# Fitting a minibinder to a fungal HeLo domain

The surface covered by the binder was a stretch of helices, hydrophobic in the middle and charged at the edges. It belonged to a prion-inhibition and propagation HeLo domain-containing protein from the Fusarium sambucinum species complex.

Target: MSSSRVRDAGDSAAKIVDQVRASFNDLIREAERRRDMIGWPKSSMVRSLEFRFDDWARLSGVGSRPGTFEDSFDDKSLLMRIKTELSSFNIDVETLLMDFRQGPDSVDGPQAMDTAEAIERRLGYLRQLTNAAR

Starting binder, 87 residues in four helices: SKLEDTIDEIIDTLESEDFSSLFEGSDDEEEIEEEIEELIELLKEVKEAIKEADEEDNPENVKKAIPLVLAALIKATSILIKVLDKV

Predicted structure:
């Protein structure tokens, strides 16, 4: 497939996930505003997500600096990496969902916001990957 | 509300030709379309929960919407992974 198609797929992925993430963040802030949030996911989940992000940057050679991503992958390698990152993201979101299903008392509000911010950093990295595919 | 507008934008993106062109003509096109329809129905449930929270001033409806949005996020990423398999 052409790199234009890889870019279009990445842009669509980033847009949809970013819009749903924004909805999650808005709901959390609305619940905090109404003072009806109790608890958030455990801190170990945030640490696990940050660890995966660091591993991804180290393995890809992209680094964390904006605009320094090297075009070292062909289109298929970039697609595989994007799929792997989305799968890892999905596992982290499932962990959050499991915490929320145990009841609102089990969720730590500040920690869930930290997880949402870590997810935002992962999506930013995904966008850098799709930019490099051009 | 702002939350409802964001849900509407997600639905618009899922129904767009820019998105559907990524998997159009693939062997899994019908399966992906069915999953997208399921996601849209889930997003409508989120929208209704938000609307009820605003109209009834019922904070429990905001709490109910959070797991629904997380489930929508999981389904959205699962669909995206399948779409990327067709690129």
């Amino acid at each position: 497939m052409s790199s234009s198609r890889v870019r279009d797929a990445g842009d669509s992925a980033a847009k949809i996930v970013d819009q749903v993430r924004a909805s999650f963040n808005d709901l959390i802030r609305e619940a905090e505003r109404r003072r009806d949030m109790i608890g958030w996911p455990k801190s170990s989940m945030v640490r696990s997500l940050e660890f995966r992000f660091d591993d991804w940057a180290r393995l890809s050679g992209v680094g964390s600096r904006p605009g320094t991503f090297e075009d070292s992958f062909d289109d298929k390698s970039l697609l595989m990496r994007i799929k792997t990152e989305l799968s890892s993201f999905n596992i982290d979101v499932e962990t959050l969902l499991m915490d929320f299903r145990q009841g609102p008392d089990s969720v730590d509000g500040p920690q869930a916001m930290d997880t949402a911010e870590a997810i935002e950093r992962r999506l930013g990295y995904l966008r850098q990957l799709t930019n490099a595919a051009r | 509300s702002k939350l409802e507008d964001t849900i509407d934008e997600i639905i618009d993106t899922l129904e767009s030709e820019d998105f559907s062109s990524l998997f159009e003509g693939s062997d899994d096109e019908e399966e992906i379309e069915e999953e997208i329809e399921e996601l849209i129905e889930l997003l409508k449930e989120v929208k209704e929960a938000i609307k009820e929270a605003d109209e009834e001033d019922n904070p429990e409806n905001v709490k109910k919407a959070i797991p629904l949005v997380l489930a929508a996020l999981i389904k959205a990423t699962s669909i995206l992974i399948k779409v990327l398999d067709k690129v």

Every structure and outcome here came from computation, and none was measured. Each round mutated the best design so far, the parent. Residues belong to the binder unless marked as the target's.

## The hydrophobic middle and its borders

Round 1 combined Leu22→Trp, Glu60→Arg and Leu70→Pro. Leu22 had touched target Arg5, Asp8 and Ala9, Glu60 had grazed target Asp36, and Leu70 had nestled among target Phe24, Val93, Leu96, Leu97 and Phe100. The variant was inferior by the score and could not be placed reliably. Proline may have distorted helix 4.

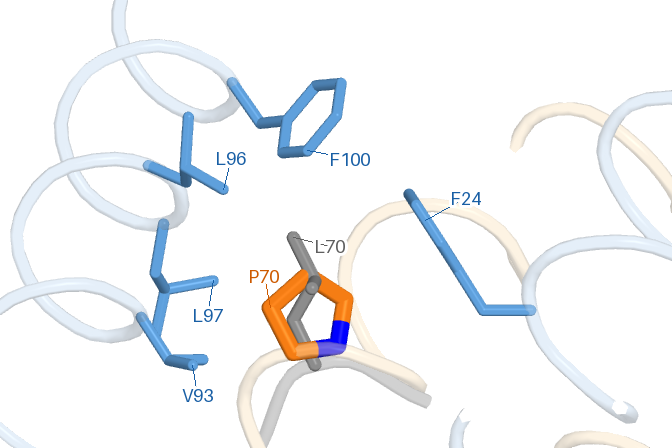
Leu70→Pro near target Phe24, Val93 and Leu97, with the old side chain gray, the new orange and target residues blue. Here and below, any dashes link polar atoms that lie close in one sampled model; some don't hold up in repeat predictions, and the text doesn't count them.

Round 2 paired Leu3→Val, beside target Asp26 and Leu27, with Thr77→Asn, where threonine had touched target Phe89 and hydrogen-bonded to target Asn90. The pair was predicted to weaken binding. Its contacts were uncertain, but asparagine was perhaps too polar beside the aromatic ring.

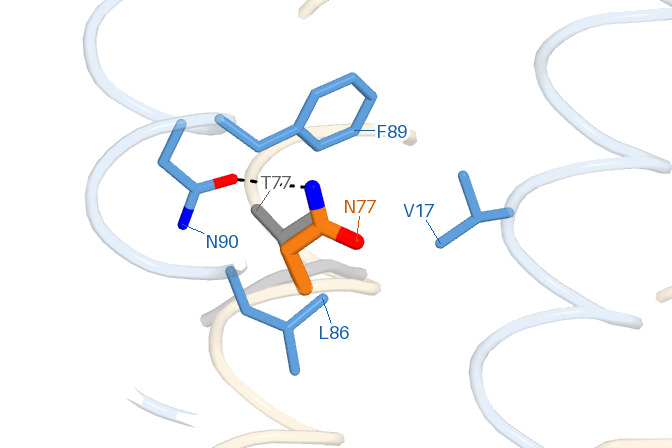
Thr77→Asn near target Phe89 and Asn90.

In round 3 came Leu3→His, Leu14→Arg and Asp54→Ser. Leu3 had rested on target Asp26 and Leu27, Leu14 had brushed target Ile16, and Asp54 had faced the like-charged target Glu30. The set was computed to be unfavorable, with no dependable pose. Losing two leucines may have outweighed any relief of repulsion.

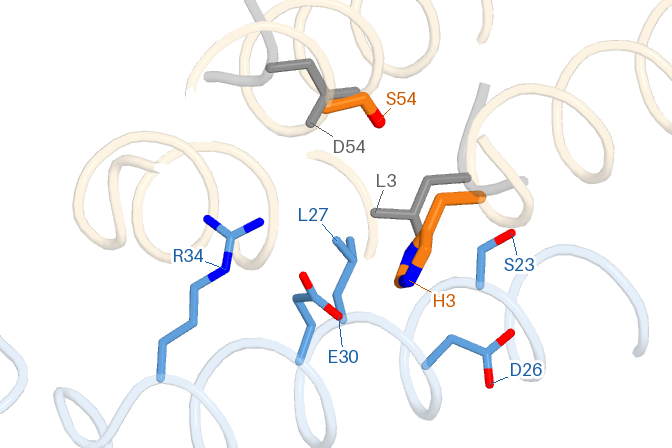
Leu3→His and Asp54→Ser near target Leu27 and Glu30.

Round 4 made Leu70→Met in the hydrophobic cluster and Leu73→Arg against target Val20, Phe89 and Val93. By the score, it was inferior. No clear pose emerged, though burying a charge was a plausible cost.

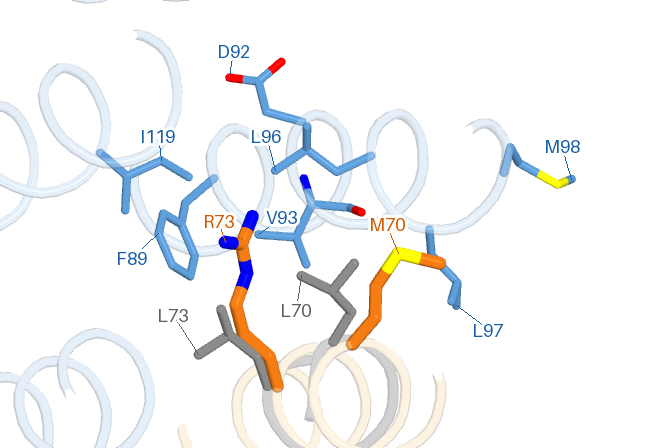
Leu73→Arg and Leu70→Met, overlaid on the parent's pose, near target Phe89 and Val93.

Round 5 introduced Ile66→Phe, Pro67→Tyr and Asp85→Tyr. Ile66 had leaned on target Phe100, which Pro67 skimmed, while Asp85 had formed a salt bridge with target Lys83. Predicted binding weakened, and the placement was unreliable. Crowding or the missing charge could have contributed.

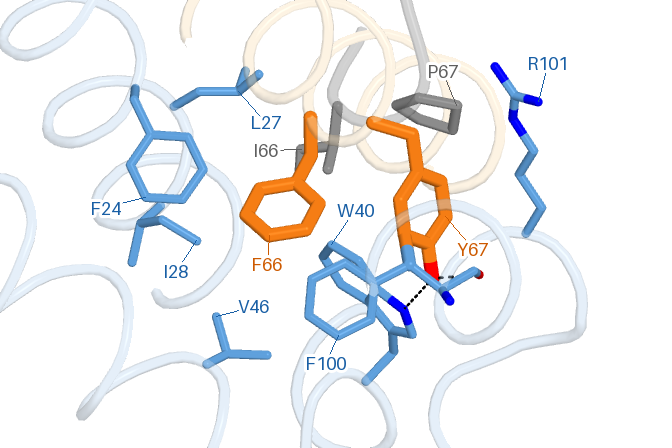
Ile66→Phe and Pro67→Tyr near target Leu27 and Phe100.

Round 6 tried Phe23→Tyr, in slight contact with target Arg5, and Asp85→Glu at that same salt bridge. These were computed to be unfavorable. Both were conservative, and without a trustworthy pose the loss went unexplained.

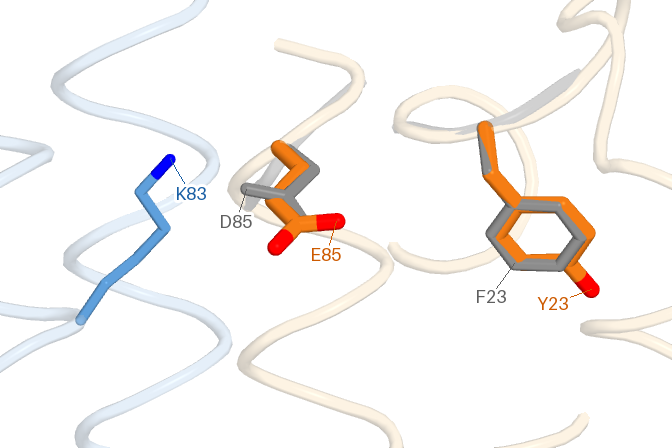
Asp85→Glu and Phe23→Tyr, shown with target Lys83.

Round 7 brought Thr13→Phe, against target Lys15 and Ile16, and Ile81→Lys, against target Leu86 and Ser87. The result was far inferior by the score. Its contacts were unresolved, but phenylalanine may have been too bulky, or lysine a poor partner for leucine.

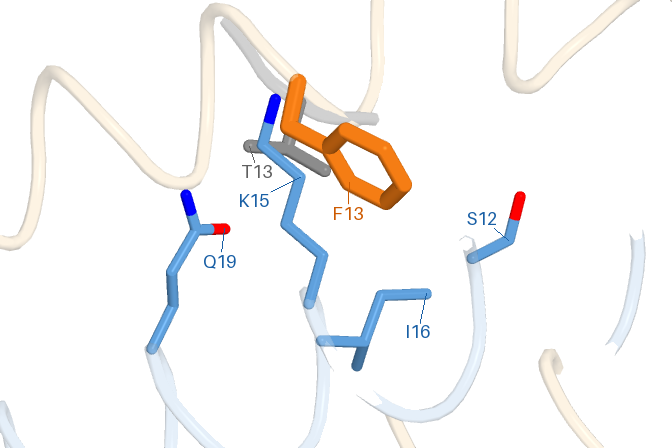
Thr13→Phe near target Lys15 and Ile16.

Round 8 combined Leu22→Pro, Ala53→Glu and Leu70→Glu. Leu22 and Ala53 had made backbone hydrogen bonds to target Arg5 and Arg34, respectively, and Leu70 had filled the hydrophobic cluster. The trio was predicted to weaken binding greatly and gave no reliable pose. A carboxylate among nonpolar side chains was one likely penalty.

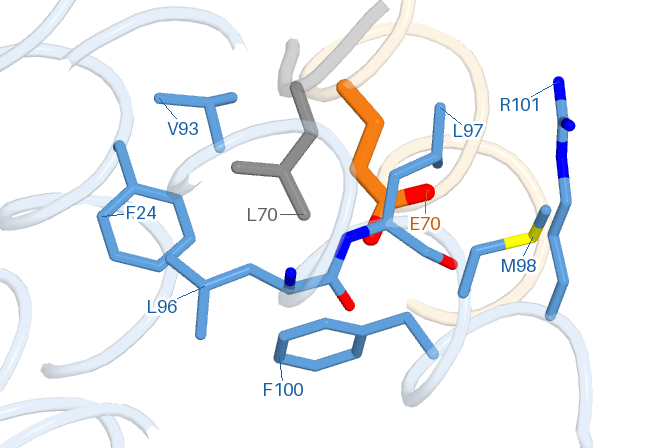
Leu70→Glu, overlaid on the parent's pose, near target Phe24 and Leu97.

## Along helix 4 and the loop before it

Round 9 made Ile10→Leu, Asp18→Glu and Lys63→Phe. Ile10 had touched target Gln19 and Val20, Asp18 had lacked a steady partner, and Lys63 had lain against target Asp36. This design was far superior by the score and became the parent.

Leu10 now met target Ile16 and Gln19, Glu18 grazed target Ser12, and Phe63 settled against target Ile38 and Pro104. The ring plausibly extended the hydrophobic interface onto a patch that suited lysine poorly, although its effect was not isolated.

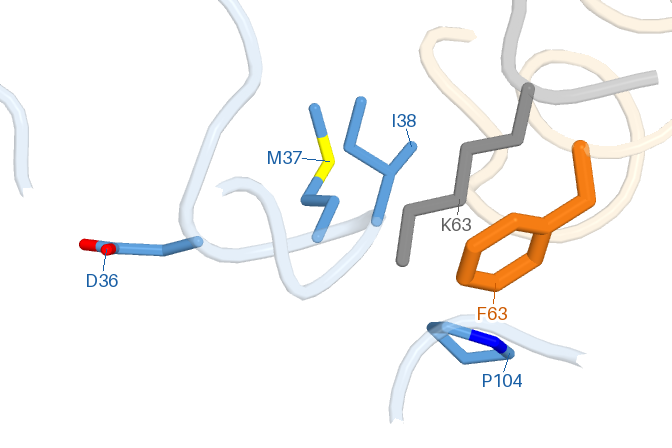
Lys63→Phe near target Asp36, Ile38 and Pro104.

Round 10 tried Leu10→Met, Asp57→Glu and Leu70→Arg. Leu10 had contacted target Ile16 and Gln19, loop residue Asp57 had paired with target Arg34, and Leu70 had occupied its cluster. The combination was computed to be strongly unfavorable. No pose was convincing, but a charge at position 70 was again a suspect.

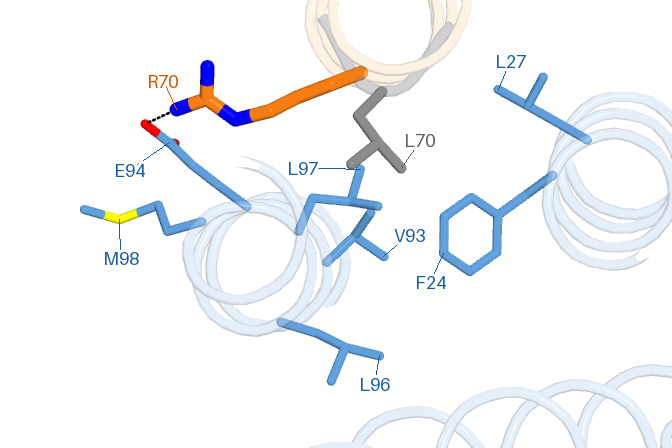
Leu70→Arg near target Phe24, Leu27 and Val93.

Round 11 joined Asp57→Glu, at the salt bridge with target Arg34, to Thr77→Val. Thr77 had touched target Val20, Leu86 and Phe89 and hydrogen-bonded to target Asn90. The pair was predicted to strengthen binding, and both were kept.

Glu57 had no steady contact. Val77 lay against target Leu86, Phe89 and Asn90, and Ile74 gained a backbone hydrogen bond to that asparagine. Replacing a hydroxyl with a methyl probably suited this largely nonpolar site, even at the price of threonine's hydrogen bond.

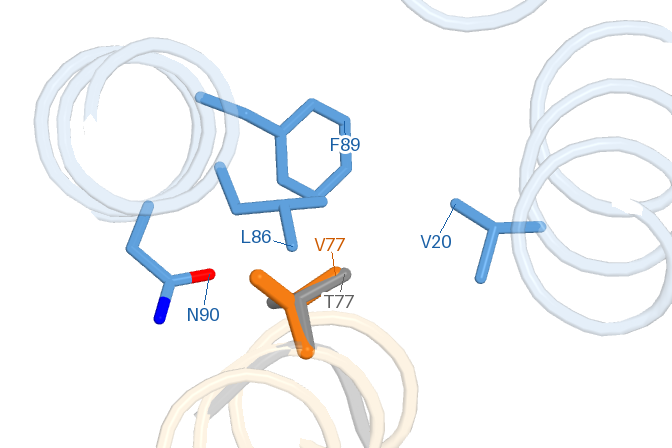
Thr77→Val near target Leu86, Phe89 and Asn90.

In round 12 came Pro59→Val, Pro67→Gln and Lys86→Gln. Pro59 had touched target Met37, Pro67 had skimmed target Leu97 and Arg101, and Lys86 had made a backbone hydrogen bond to target Arg5. Computed to be favorable, all three were carried forward.

Val59 added target Pro104, and Gln86 kept the existing bond. Gln67 lay along target Leu97, Phe100 and Arg101, hydrogen-bonding to the phenylalanine's backbone, while Glu57 gained a salt bridge with target Arg34. These contacts may have helped, as may removing two prolines from a helix.

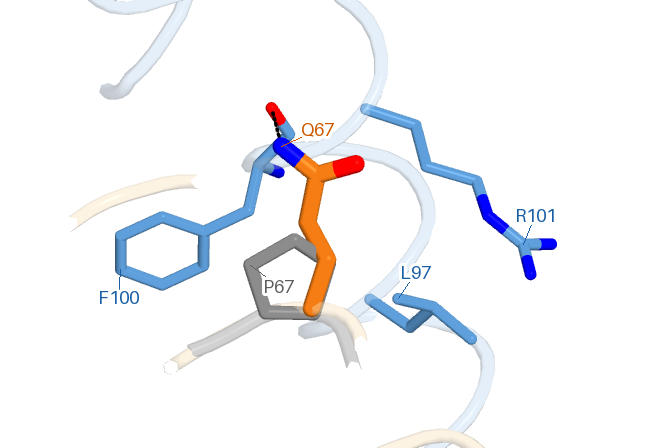
Pro67→Gln near target Leu97, Phe100 and Arg101.

Round 13 paired Glu57→His with Phe63→Tyr. Glu57 had bridged target Arg33 and Arg34, and Phe63 had sat among target Ile38, Phe100, Gly103, Pro104 and Val107. The variant was inferior by the score. Tyr63 kept those neighbors and added a hydrogen bond to the backbone of target Ile38, but His57 only brushed the target, making the lost salt bridges the likelier cause.

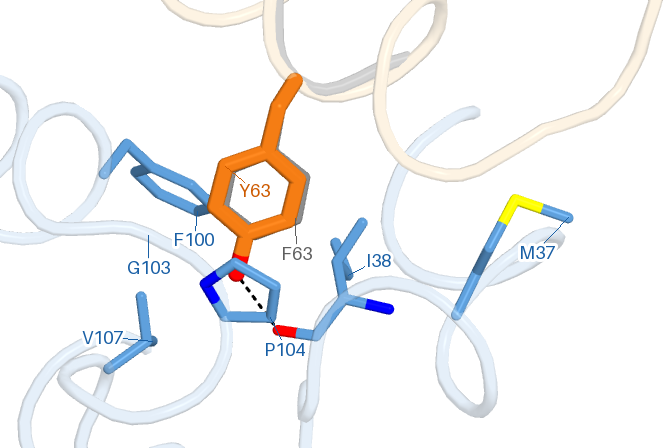
Phe63→Tyr near target Ile38, Phe100 and Pro104.

## The binder's tail and the central contacts

Round 14 made Glu9→Asp, against target Gln19, and Val87→Arg, against target Met1, Arg5 and Ala9. Predicted binding weakened sharply. Asp9 kept a backbone hydrogen bond but lost its packing, and Arg87 made only glancing contacts, possibly repelled by target Arg5.

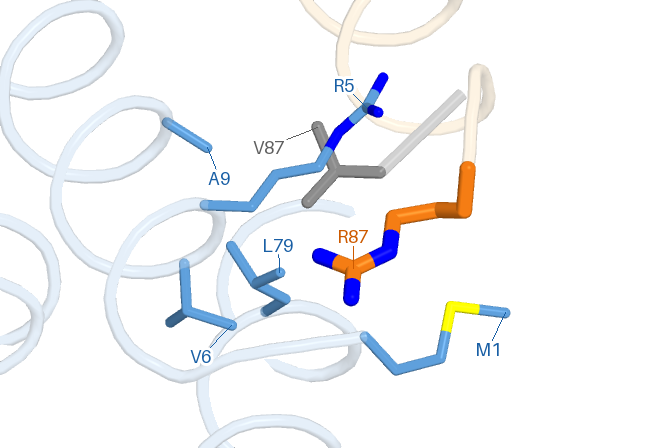
Val87→Arg near target Met1, Arg5 and Ala9.

Round 15 combined Leu3→Ile, Glu57→Arg and Ile74→Pro. Leu3 had touched target Ser23 and Asp26, Glu57 the two target arginines, and Ile74 target Asn90, Val93 and Glu94. The set was computed to be unfavorable. Ile3 and Pro74 each made fewer contacts, and Arg57 paired with target Glu30 but approached target Arg34. Repulsion or a strained helix may have offset the new bridge.

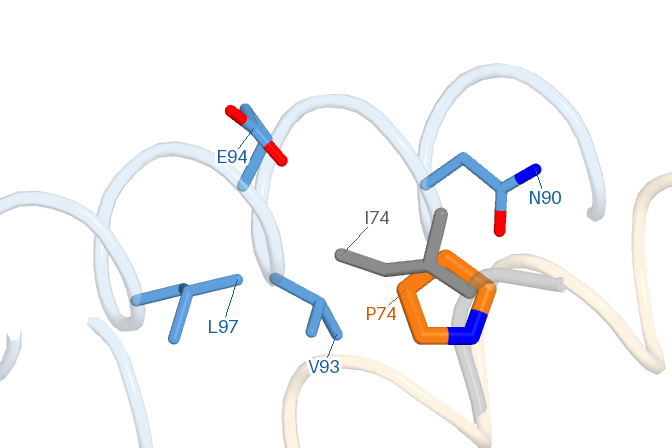
Ile74→Pro near target Asn90, Val93 and Glu94.

Round 16 brought Glu18→Gln, Ile74→Phe and Ile81→Val. Glu18 had grazed target Ser12, Ile74 had covered target Asn90, Val93 and Glu94, and Ile81 had met target Leu86 and Ser87. By the score, this was far inferior. Gln18 hydrogen-bonded to target Lys15, but Phe74 lost target Val93 and Val81 lost target Ser87, suggesting that the isoleucines had fitted better.

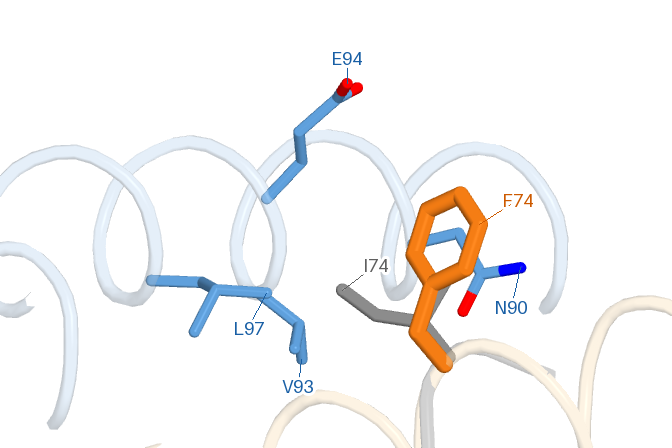
Ile74→Phe near target Asn90, Val93 and Glu94.

Round 17 tried Glu9→Trp beside target Gln19, Leu70→Ser in the cluster, and Val77→Arg against target Val20, Leu86, Phe89 and Asn90. Together they were predicted to weaken binding markedly. The pose was uncertain, but two nonpolar anchors had probably been lost.

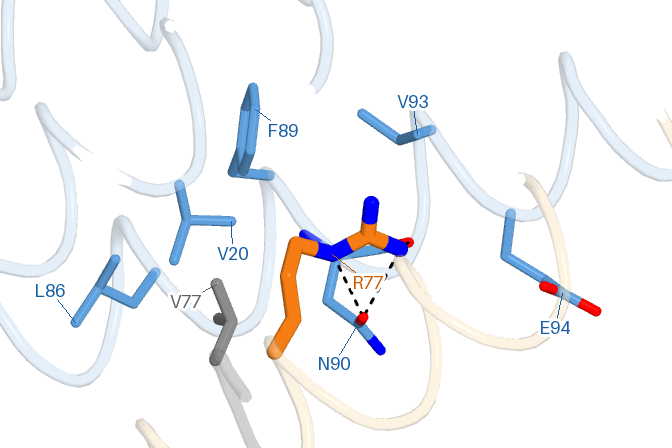
Val77→Arg near target Val20, Leu86 and Phe89.

Round 18 made Ala53→Ser, Leu73→Ile and Val87→Leu. Ala53 had skimmed target Arg34, Leu73 had touched target Val20, Ser23 and Phe24, and Val87 target Met1, Arg5 and Ala9. The result was computed to be highly unfavorable. Ile73 traded target Ser23 for Phe89, Leu87 lost target Ala9, and Gln86 lost its bond to target Arg5. These modest shifts did not fully explain so large a drop.

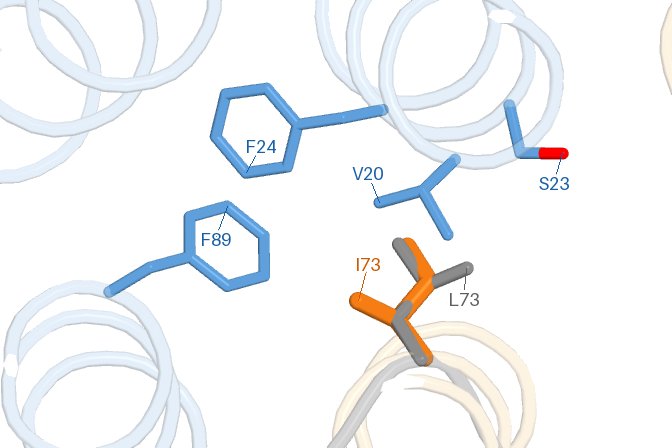
Leu73→Ile near target Val20, Ser23, Phe24 and Phe89.

Round 19 combined Leu22→Ile, beside target Asp8 and Ala9, Ile66→Val, against target Leu27 and Phe100, and Leu70→Asn in the cluster. The variant was far inferior by the score and lacked a credible pose. A polar amide and a shorter neighbor may have undermined the central packing.

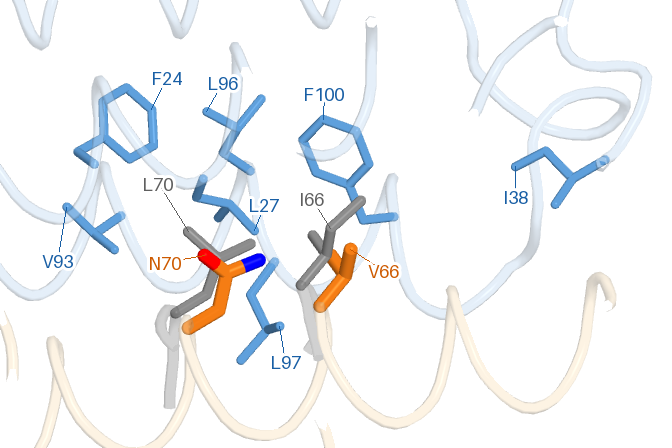
Leu70→Asn and Ile66→Val near target Phe24, Leu27 and Phe100.

## The whole interface

The best design came from round 12 and was far superior to the start by the score. It carried Ile10→Leu, Asp18→Glu, Asp57→Glu, Pro59→Val, Lys63→Phe, Pro67→Gln, Thr77→Val and Lys86→Gln.

Final binder: SKLEDTIDELIDTLESEEFSSLFEGSDDEEEIEEEIEELIELLKEVKEAIKEADEEENVENVFKAIQLVLAALIKAVSILIKVLDQV

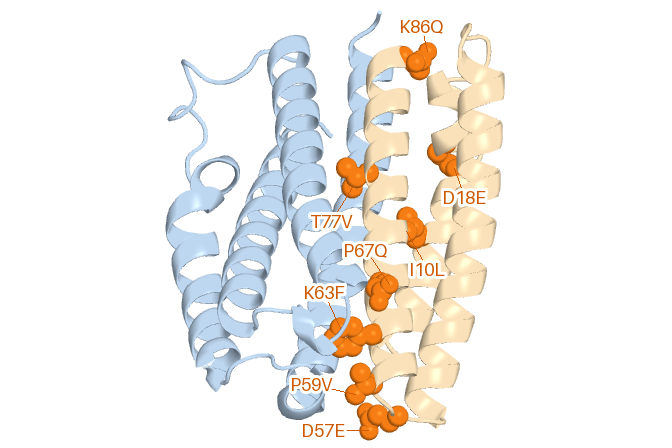
The final complex, with the target pale blue, the binder pale orange and mutated side chains as orange spheres.

So what did this target want? Mutations always came in groups, so each preference remained an inference. The predictions favored an aliphatic face on helix 4, with Ile66, Leu70, Leu73, Ile74, Val77 and Ile81 covering the target's hydrophobic middle. Around it, they favored an aromatic ring at position 63, glutamine at 67 reaching the target's backbone, an acid at 57 facing target Arg33 and Arg34, and a compact valine at 87.

They disfavored designs with charges or prolines in that aliphatic face, and every design that replaced Leu70. Even conservative swaps accompanied predicted losses, so shape appeared to matter alongside hydrophobicity.